# Fitting a minibinder to a PspA-associated domain

The surface this binder covers runs from a patch of strands, across a loop rich in aspartates, to a helix near the end of the chain. It belongs to a PspA-associated domain-containing protein from Actinomycetes, and the 89-residue minibinder meets it with two helices and their connecting loop. All structures and outcomes here are computed predictions, with no binding measured.

Target sequence: MIVRILGEGQWEVPEDAVASLNTLDDRVEQAVSQGDQAQLTLALSELLDEVRSVGTPVPDDQLADSDLILPDVDSSLSEVEGLLADSSEGLIPG

Starting binder: SAEYERKSEVVANILVAIAKDALKEAEKGKVPVEKVAEIFVKDMDKFAKGTAKYITEETKNRVLEVVKGNPVLAEAAKKYLDEVLKALQ

Folding the sequences together gives this model.
Amino acid sequence: MIVRILGEGQWEVPEDAVASLNTLDDRVEQAVSQGDQAQLTLALSELLDEVRSVGTPVPDDQLADSDLILPDVDSSLSEVEGLLADSSEGLIPG
Amino acid sequence: SAEYERKSEVVANILVAIAKDALKEAEKGKVPVEKVAEIFVKDMDKFAKGTAKYITEETKNRVLEVVKGNPVLAEAAKKYLDEVLKALQ
């Protein structure tokens, strides 16, 4: 699975790591539901750190199609809410 | 409605962020600009599959403003966003 982190680049995430990302995605959804920007920033930081931890950076000369696009850690509540509004599964498919 | 306009603004901001990333990739010069343009369109399309109904002419203009200095990216964005807007009619 190729994940793009906006403003950063692309990461190749093993399919067997998707479950850990879904757990962190639940925290993002919770922060948005509570309208808590500080909690959202923390949840995004944890989600993006997990992508970087379990993923392998795609080198700049090997640009690939993104399967998933994640917002920057500094994303606002309204930006993330907009991403969630058309998905019942949050930011991570599954 | 106010909700539609709020979501349209959010969708526009995210497509603009994708365009800014595409411009950065093109400026790195590590990948042919035509490949960058292909990935740029695919990234927008991946995001827009659930949000196309919030894309407007203003959205298109904002995206094109970001990439206006790169003719290959601008052409690809215009072609894609024109097709999206036509499909909404």

Each round changes the running best, which at first is the starting binder.

## Round 1

Q: What does Asp21Tyr, in the binder's first helix, do?

A: It is predicted to weaken binding. The aspartate forms a salt bridge with target Arg4, touches Leu6 and hydrogen-bonds to the Gly7 backbone. Tyrosine cannot be placed reliably, so the loss of charge is only a plausible explanation.

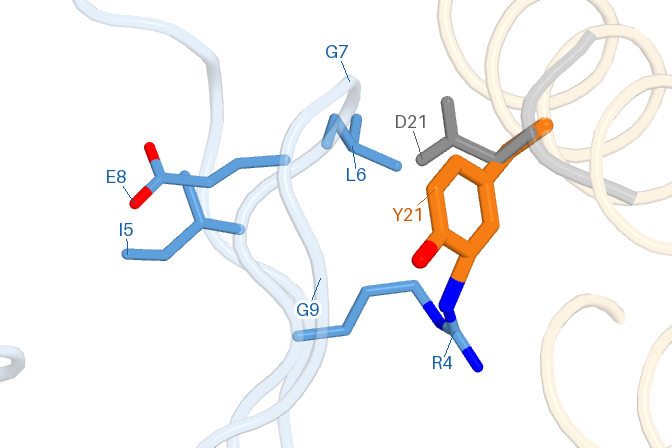
Asp21Tyr near target Arg4, Leu6 and Gly7, with the old side chain gray, the new one orange and target residues blue. Dashes in these pictures mark polar contacts in a single prediction; a bond that most other predictions lack is treated as absent in the text.

## Round 2

Q: How does Ile39Thr, in the second helix, fare?

A: Predicted binding is about the same, and isoleucine stays. Threonine trades contact with target Ala64 and Asp65 for Leu63. Binder Lys35 gains a salt bridge to target Asp65 and binder Val36 reaches Leu63, which may compensate.

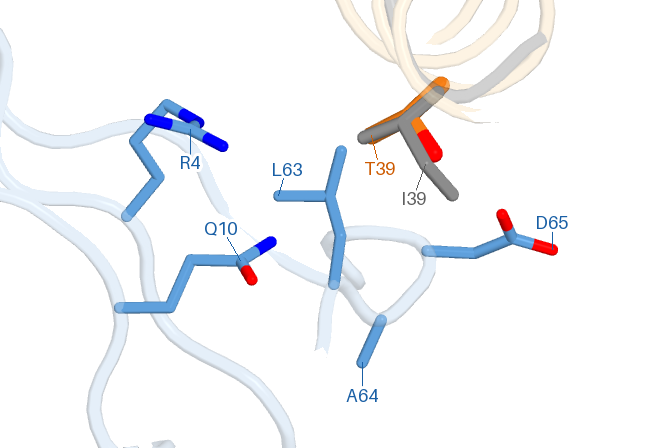
Ile39Thr beside target Leu63, Ala64 and Asp65.

## Round 3

Q: What about Val31Lys, in the connecting loop?

A: This variant is a poorer predicted binder. Valine rests against target Asp61 and Leu63, whereas the lysine's position is uncertain. A positive charge looks attractive beside an acidic loop, but this spot may prefer a compact nonpolar group.

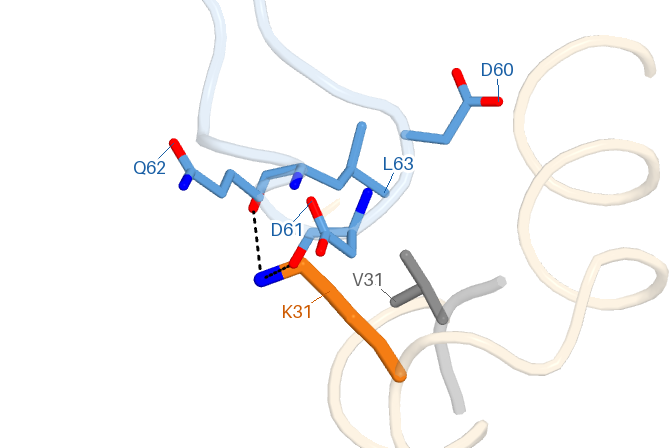
Val31Lys beside target Asp60, Asp61 and Leu63.

## Round 4

Q: What follows from Ile14Val/Lys46Gly, one change in each interface helix?

A: Expected affinity hardly moves, and the pair is set aside. Isoleucine lies against target Leu83, while valine only grazes it and Leu6. Glycine gives up the lysine's contact with target Asp67. Binder Ala17 gains target Leu6 as binder Val10 loses target Ser78. The contacts do not clearly explain why these losses are tolerated.

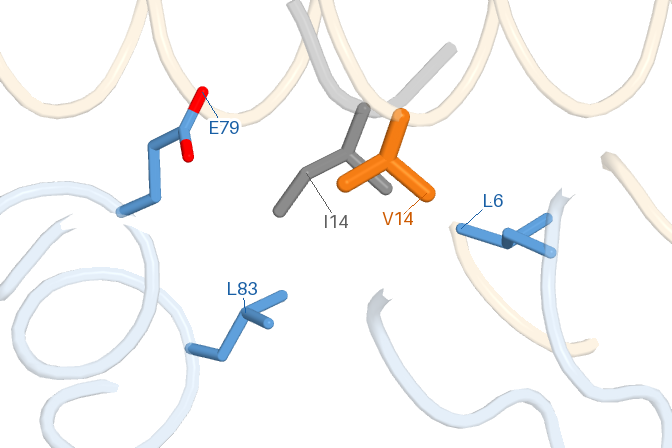
Ile14Val among target Leu6, Glu79 and Leu83.

## Round 5

Q: How does Val10Ala/Lys46Gln, again spanning both helices, compare?

A: It is expected to enhance affinity and becomes the running best. Alanine keeps the valine's contact with target Ser78 but drops Glu79. Glutamine stays against target Asp67 and adds a hydrogen bond to its backbone. Binder Ile14 and Ala17 now meet target Leu6, and binder Lys30 forms a salt bridge with target Asp60. The binder may be seated better, though neither change can be credited alone.

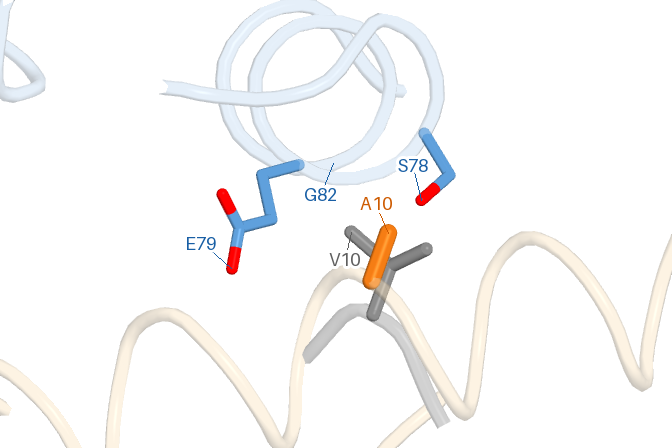
Val10Ala facing target Ser78, Glu79 and Gly82.

## Round 6

Q: What does Asp21Tyr do on this new background?

A: It is predicted to diminish binding sharply. Aspartate's links to target Arg4, Leu6 and Gly7 again give way to a tyrosine with no dependable placement. The repeat suggests that a bulky neutral ring is ill suited to this site.

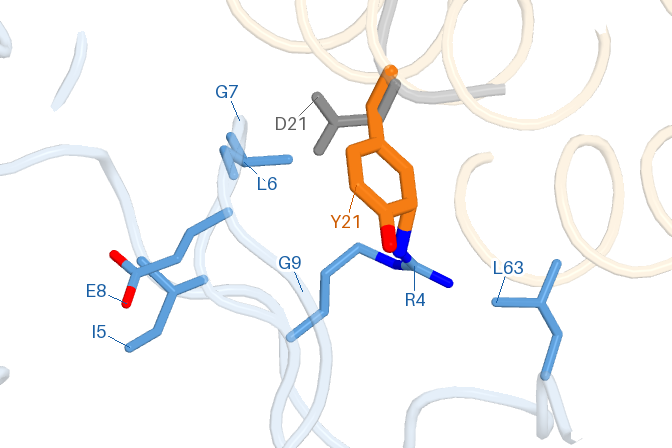
Asp21Tyr near target Arg4, Leu6, Gly7 and Leu63.

## Round 7

Q: And Asp21Glu, at the same first-helix position?

A: It is computed to be unfavorable. Glutamate preserves the salt bridge with target Arg4 and the hydrogen bond to the Gly7 backbone, but leans on Gly7 in place of Leu6. Charge alone appears insufficient, and aspartate's shorter reach probably fits better.

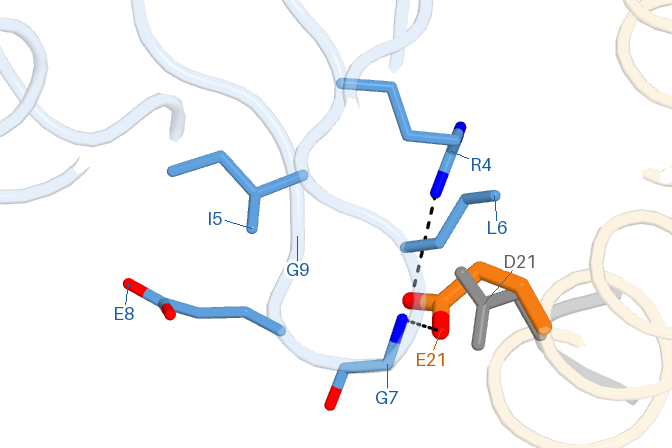
Asp21Glu beside target Arg4, Leu6 and Gly7.

## Round 8

Q: What comes of Lys24Tyr/Val31Tyr, in the first helix and the loop?

A: The result is a far poorer predicted binder. Position 24 loses its faint touch on target Gly7. Tyr31 keeps the valine's partners, target Asp61 and Leu63, and adds Gln62 and a hydrogen bond to the Leu63 backbone, while binder Lys30 loses its hold on Asp61. These contacts neither explain so large a drop nor show which tyrosine is responsible.

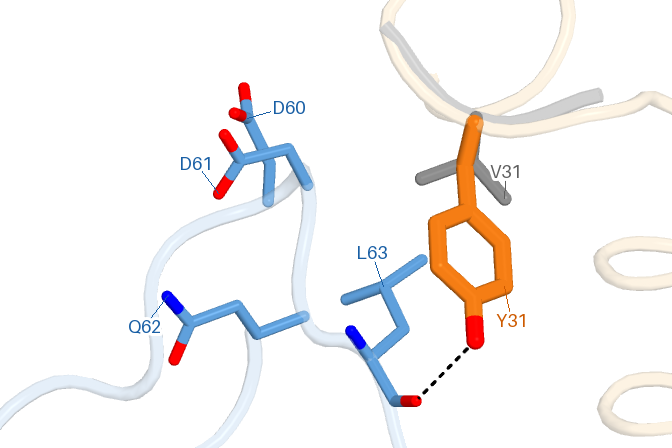
Val31Tyr alongside target Asp61, Gln62 and Leu63.

## Round 9

Q: What is the effect of Ala17Trp/Lys28Ser, both in the first helix?

A: Predicted binding is essentially unchanged, and neither change is kept. Tryptophan touches target Leu6, as alanine does. Serine gives up the lysine's salt bridge with target Asp60, while binder Glu25 gains one with target Arg4, so loss and gain may cancel.

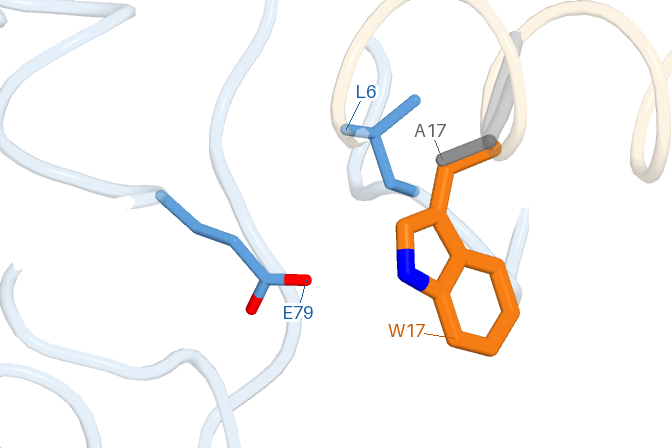
Ala17Trp near target Leu6 and Glu79.

## Round 10

Q: How does Asp43Trp, in the second helix, turn out?

A: It is computed to be roughly neutral, so aspartate remains. The aspartate pairs with target Arg4, hydrogen-bonds to Ser66 and touches Ile69. Tryptophan loses the salt bridge but keeps the Ser66 bond, adds one to the Ala64 backbone and spreads over Arg4, Leu63 and Asp65. Binder Glu25 picks up a salt bridge to Arg4, perhaps replacing the missing one.

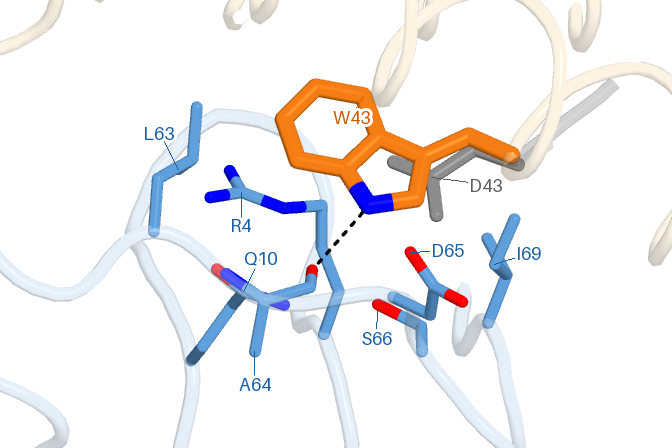
Asp43Trp among target Arg4, Leu63, Ala64, Asp65 and Ser66.

## Round 11

Q: What happens with Ala17Ile/Glu25Val, in the first helix?

A: The pair is expected to reduce affinity. Isoleucine maintains contact with target Leu6, but valine scarcely reaches Leu63, where glutamate rests. Binder Asp21 also loses its salt bridge with target Arg4 and its contact with Leu6. That indirect loss may be the cost, though either change could cause it.

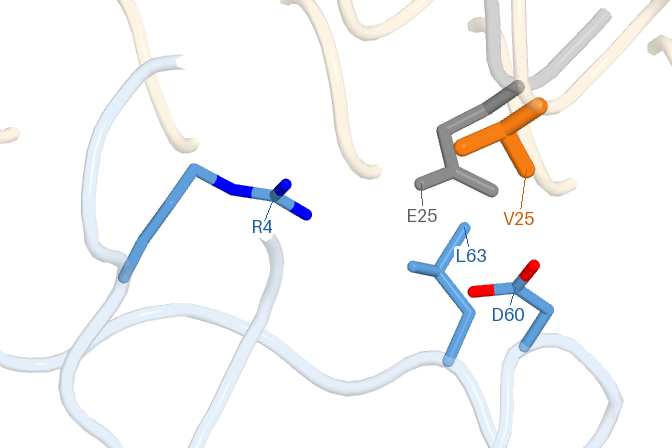
Glu25Val near target Arg4, Asp60 and Leu63.

## Round 12

Q: What does Lys7Met, early in the first helix, do?

A: It is predicted to boost binding greatly and joins the running best. Lysine has no lasting target contact, whereas methionine lies against Ser78 and Glu81 on the target helix. Its flexible nonpolar chain probably settles where a charged lysine prefers water. Binder Arg6 also gains a hydrogen bond to target Ser78, and binder Ile39 shifts from target Asp65 to Leu63.

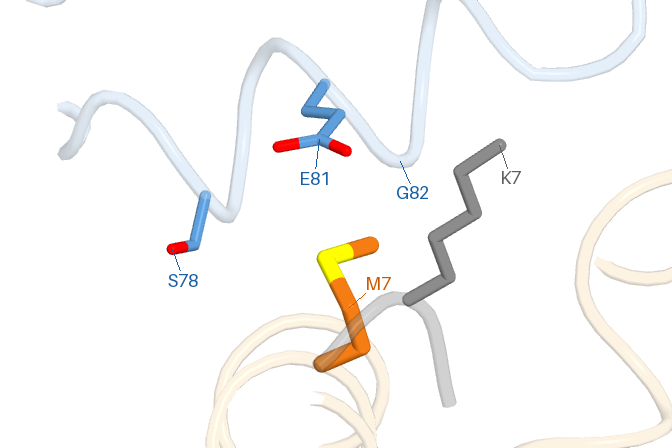
Lys7Met facing target Ser78, Glu81 and Gly82.

## Round 13

Q: How does Ile39Val, in the second helix, compare?

A: Expected affinity is about level, and isoleucine is retained. Both side chains touch target Leu63 and Ala64. As with threonine, binder Lys35 and Val36 gain contacts with the target loop, suggesting that neighbors can make up for a smaller residue here.

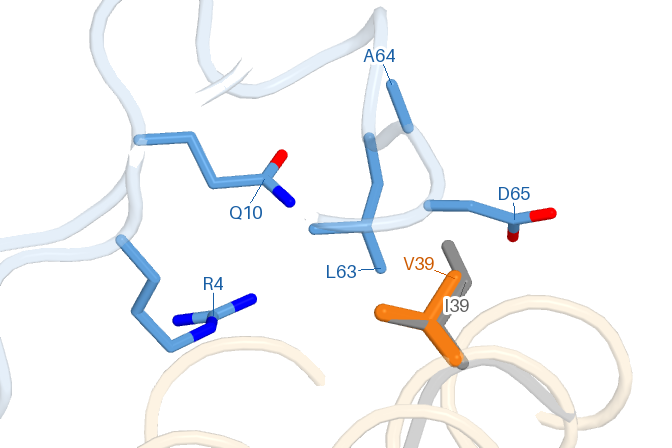
Ile39Val beside target Leu63, Ala64 and Asp65.

## Round 14

Q: What about Ala17Trp/Gln46Leu, one in each interface helix?

A: Together they are predicted to weaken binding. Alanine only brushes target Leu6, while tryptophan covers Leu6, Asp72 and Ser75. Leucine lies along target Ser66 to Ile69 but cannot make the glutamine's hydrogen bond to the Asp67 backbone. Binder Asp21 again loses its Arg4 salt bridge and Leu6 contact. The lost polar links may outweigh the added surface, though the two changes are not separated.

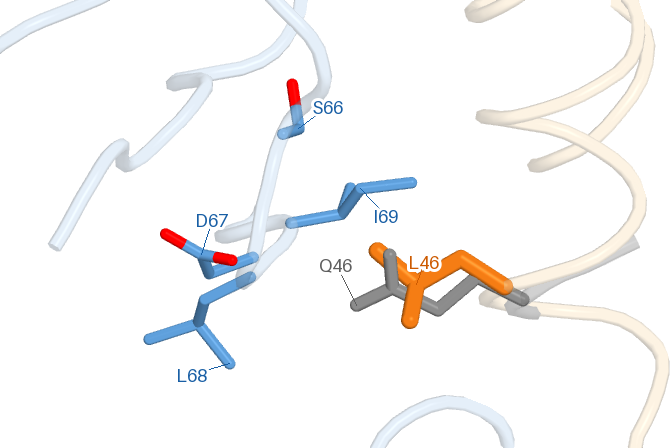
Gln46Leu along target Ser66, Asp67, Leu68 and Ile69.

## Round 15

Q: What follows from Asp21His/Lys28Arg, in the first helix?

A: The pair is computed to be strongly unfavorable. Histidine hydrogen-bonds to target Arg4 and the Gly7 backbone, but the salt bridge is gone. Arginine only skims target Glu8 and Asp60, giving up the lysine's bridge to Asp60, and binder Arg6 loses target Ser78. Earlier rounds make position 21 the likelier cause, without isolating it here.

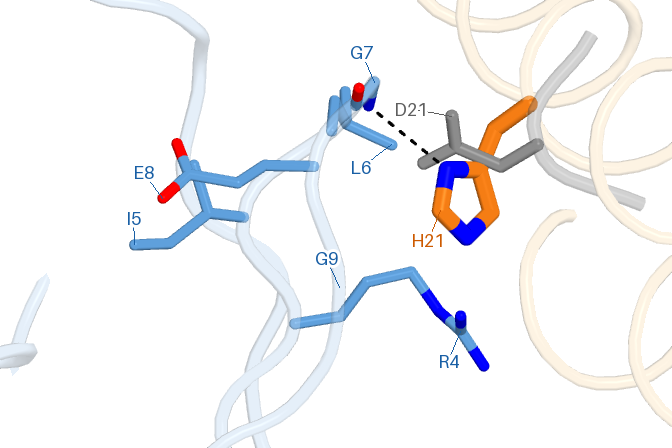
Asp21His beside target Arg4, Leu6 and Gly7.

## Round 16

Q: How does Gln46Glu, in the second helix, fare?

A: It is expected to reduce affinity. The hydrogen bond to the target Asp67 backbone disappears, leaving only a glancing contact. Glutamate has nearly the same shape as glutamine, but it lacks the amide donor and is probably repelled by the acidic loop.

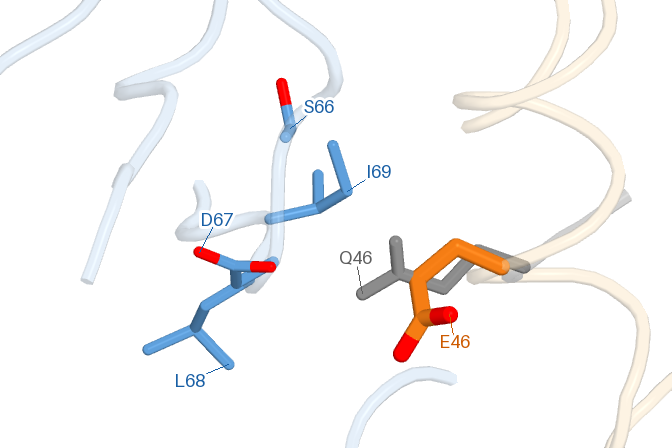
Gln46Glu near target Ser66, Asp67 and Leu68.

## Round 17

Q: What does Phe47Glu, one position along, do?

A: It is predicted to diminish binding severely. Phenylalanine sits against target Gly82 and Leu83, while glutamate hardly reaches Leu83, and binder Ile14 loses target Leu6. A charged group is likely a poor substitute for a ring covering this nonpolar patch.

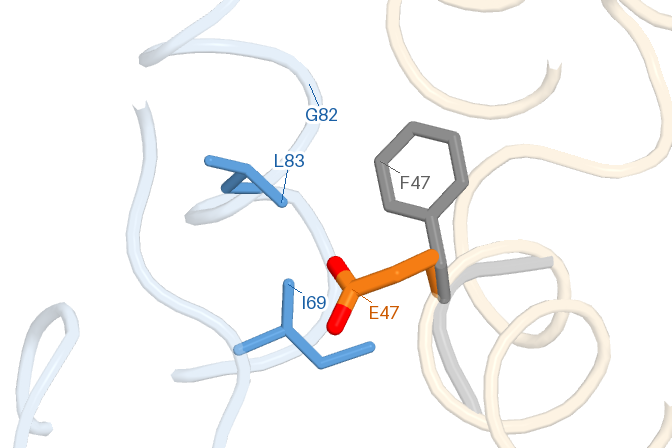
Phe47Glu near target Ile69, Gly82 and Leu83.

## The resulting design

The overall best carries Lys7Met/Val10Ala/Lys46Gln. It is a far better predicted binder than the start, and its interface is modelled with confidence.

Final binder: SAEYERMSEAVANILVAIAKDALKEAEKGKVPVEKVAEIFVKDMDQFAKGTAKYITEETKNRVLEVVKGNPVLAEAAKKYLDEVLKALQ

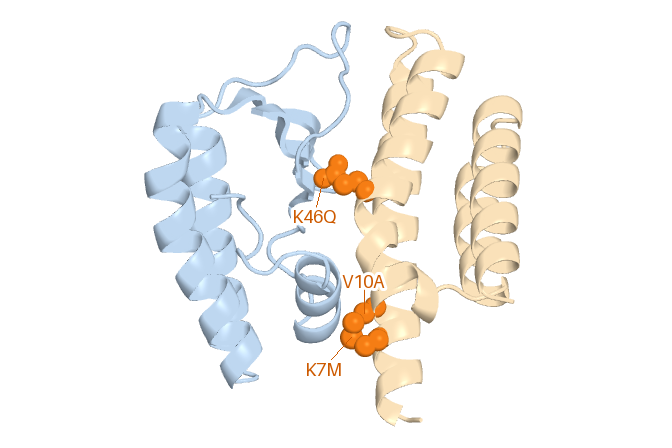
The whole final complex, with the target pale blue, the binder pale orange and side chains that differ from the start as orange spheres.

## What this target wants

Along the target helix, the predictions favor nonpolar binder side chains: methionine at position 7 against Ser78 and Glu81, and phenylalanine at 47 over Gly82 and Leu83. Alanine at 10 also fits, though its support comes only from a paired change.

Elsewhere they favor precise polar contacts. Binder Asp21 engages target Arg4, Leu6 and Gly7, and even glutamate falls short there. Glutamine at binder position 46 offers a neutral hydrogen bond to the target Asp67 backbone. Near target Leu63, a compact valine suits binder position 31, while 39 accepts isoleucine, valine or threonine. Position 43 tolerates aspartate or tryptophan.

The predictions argue against replacing binder Asp21 or disturbing its salt bridge, against glutamate at 46 or 47, and against lysine at 31. They also give no reason to add bulk simply to touch more of the target.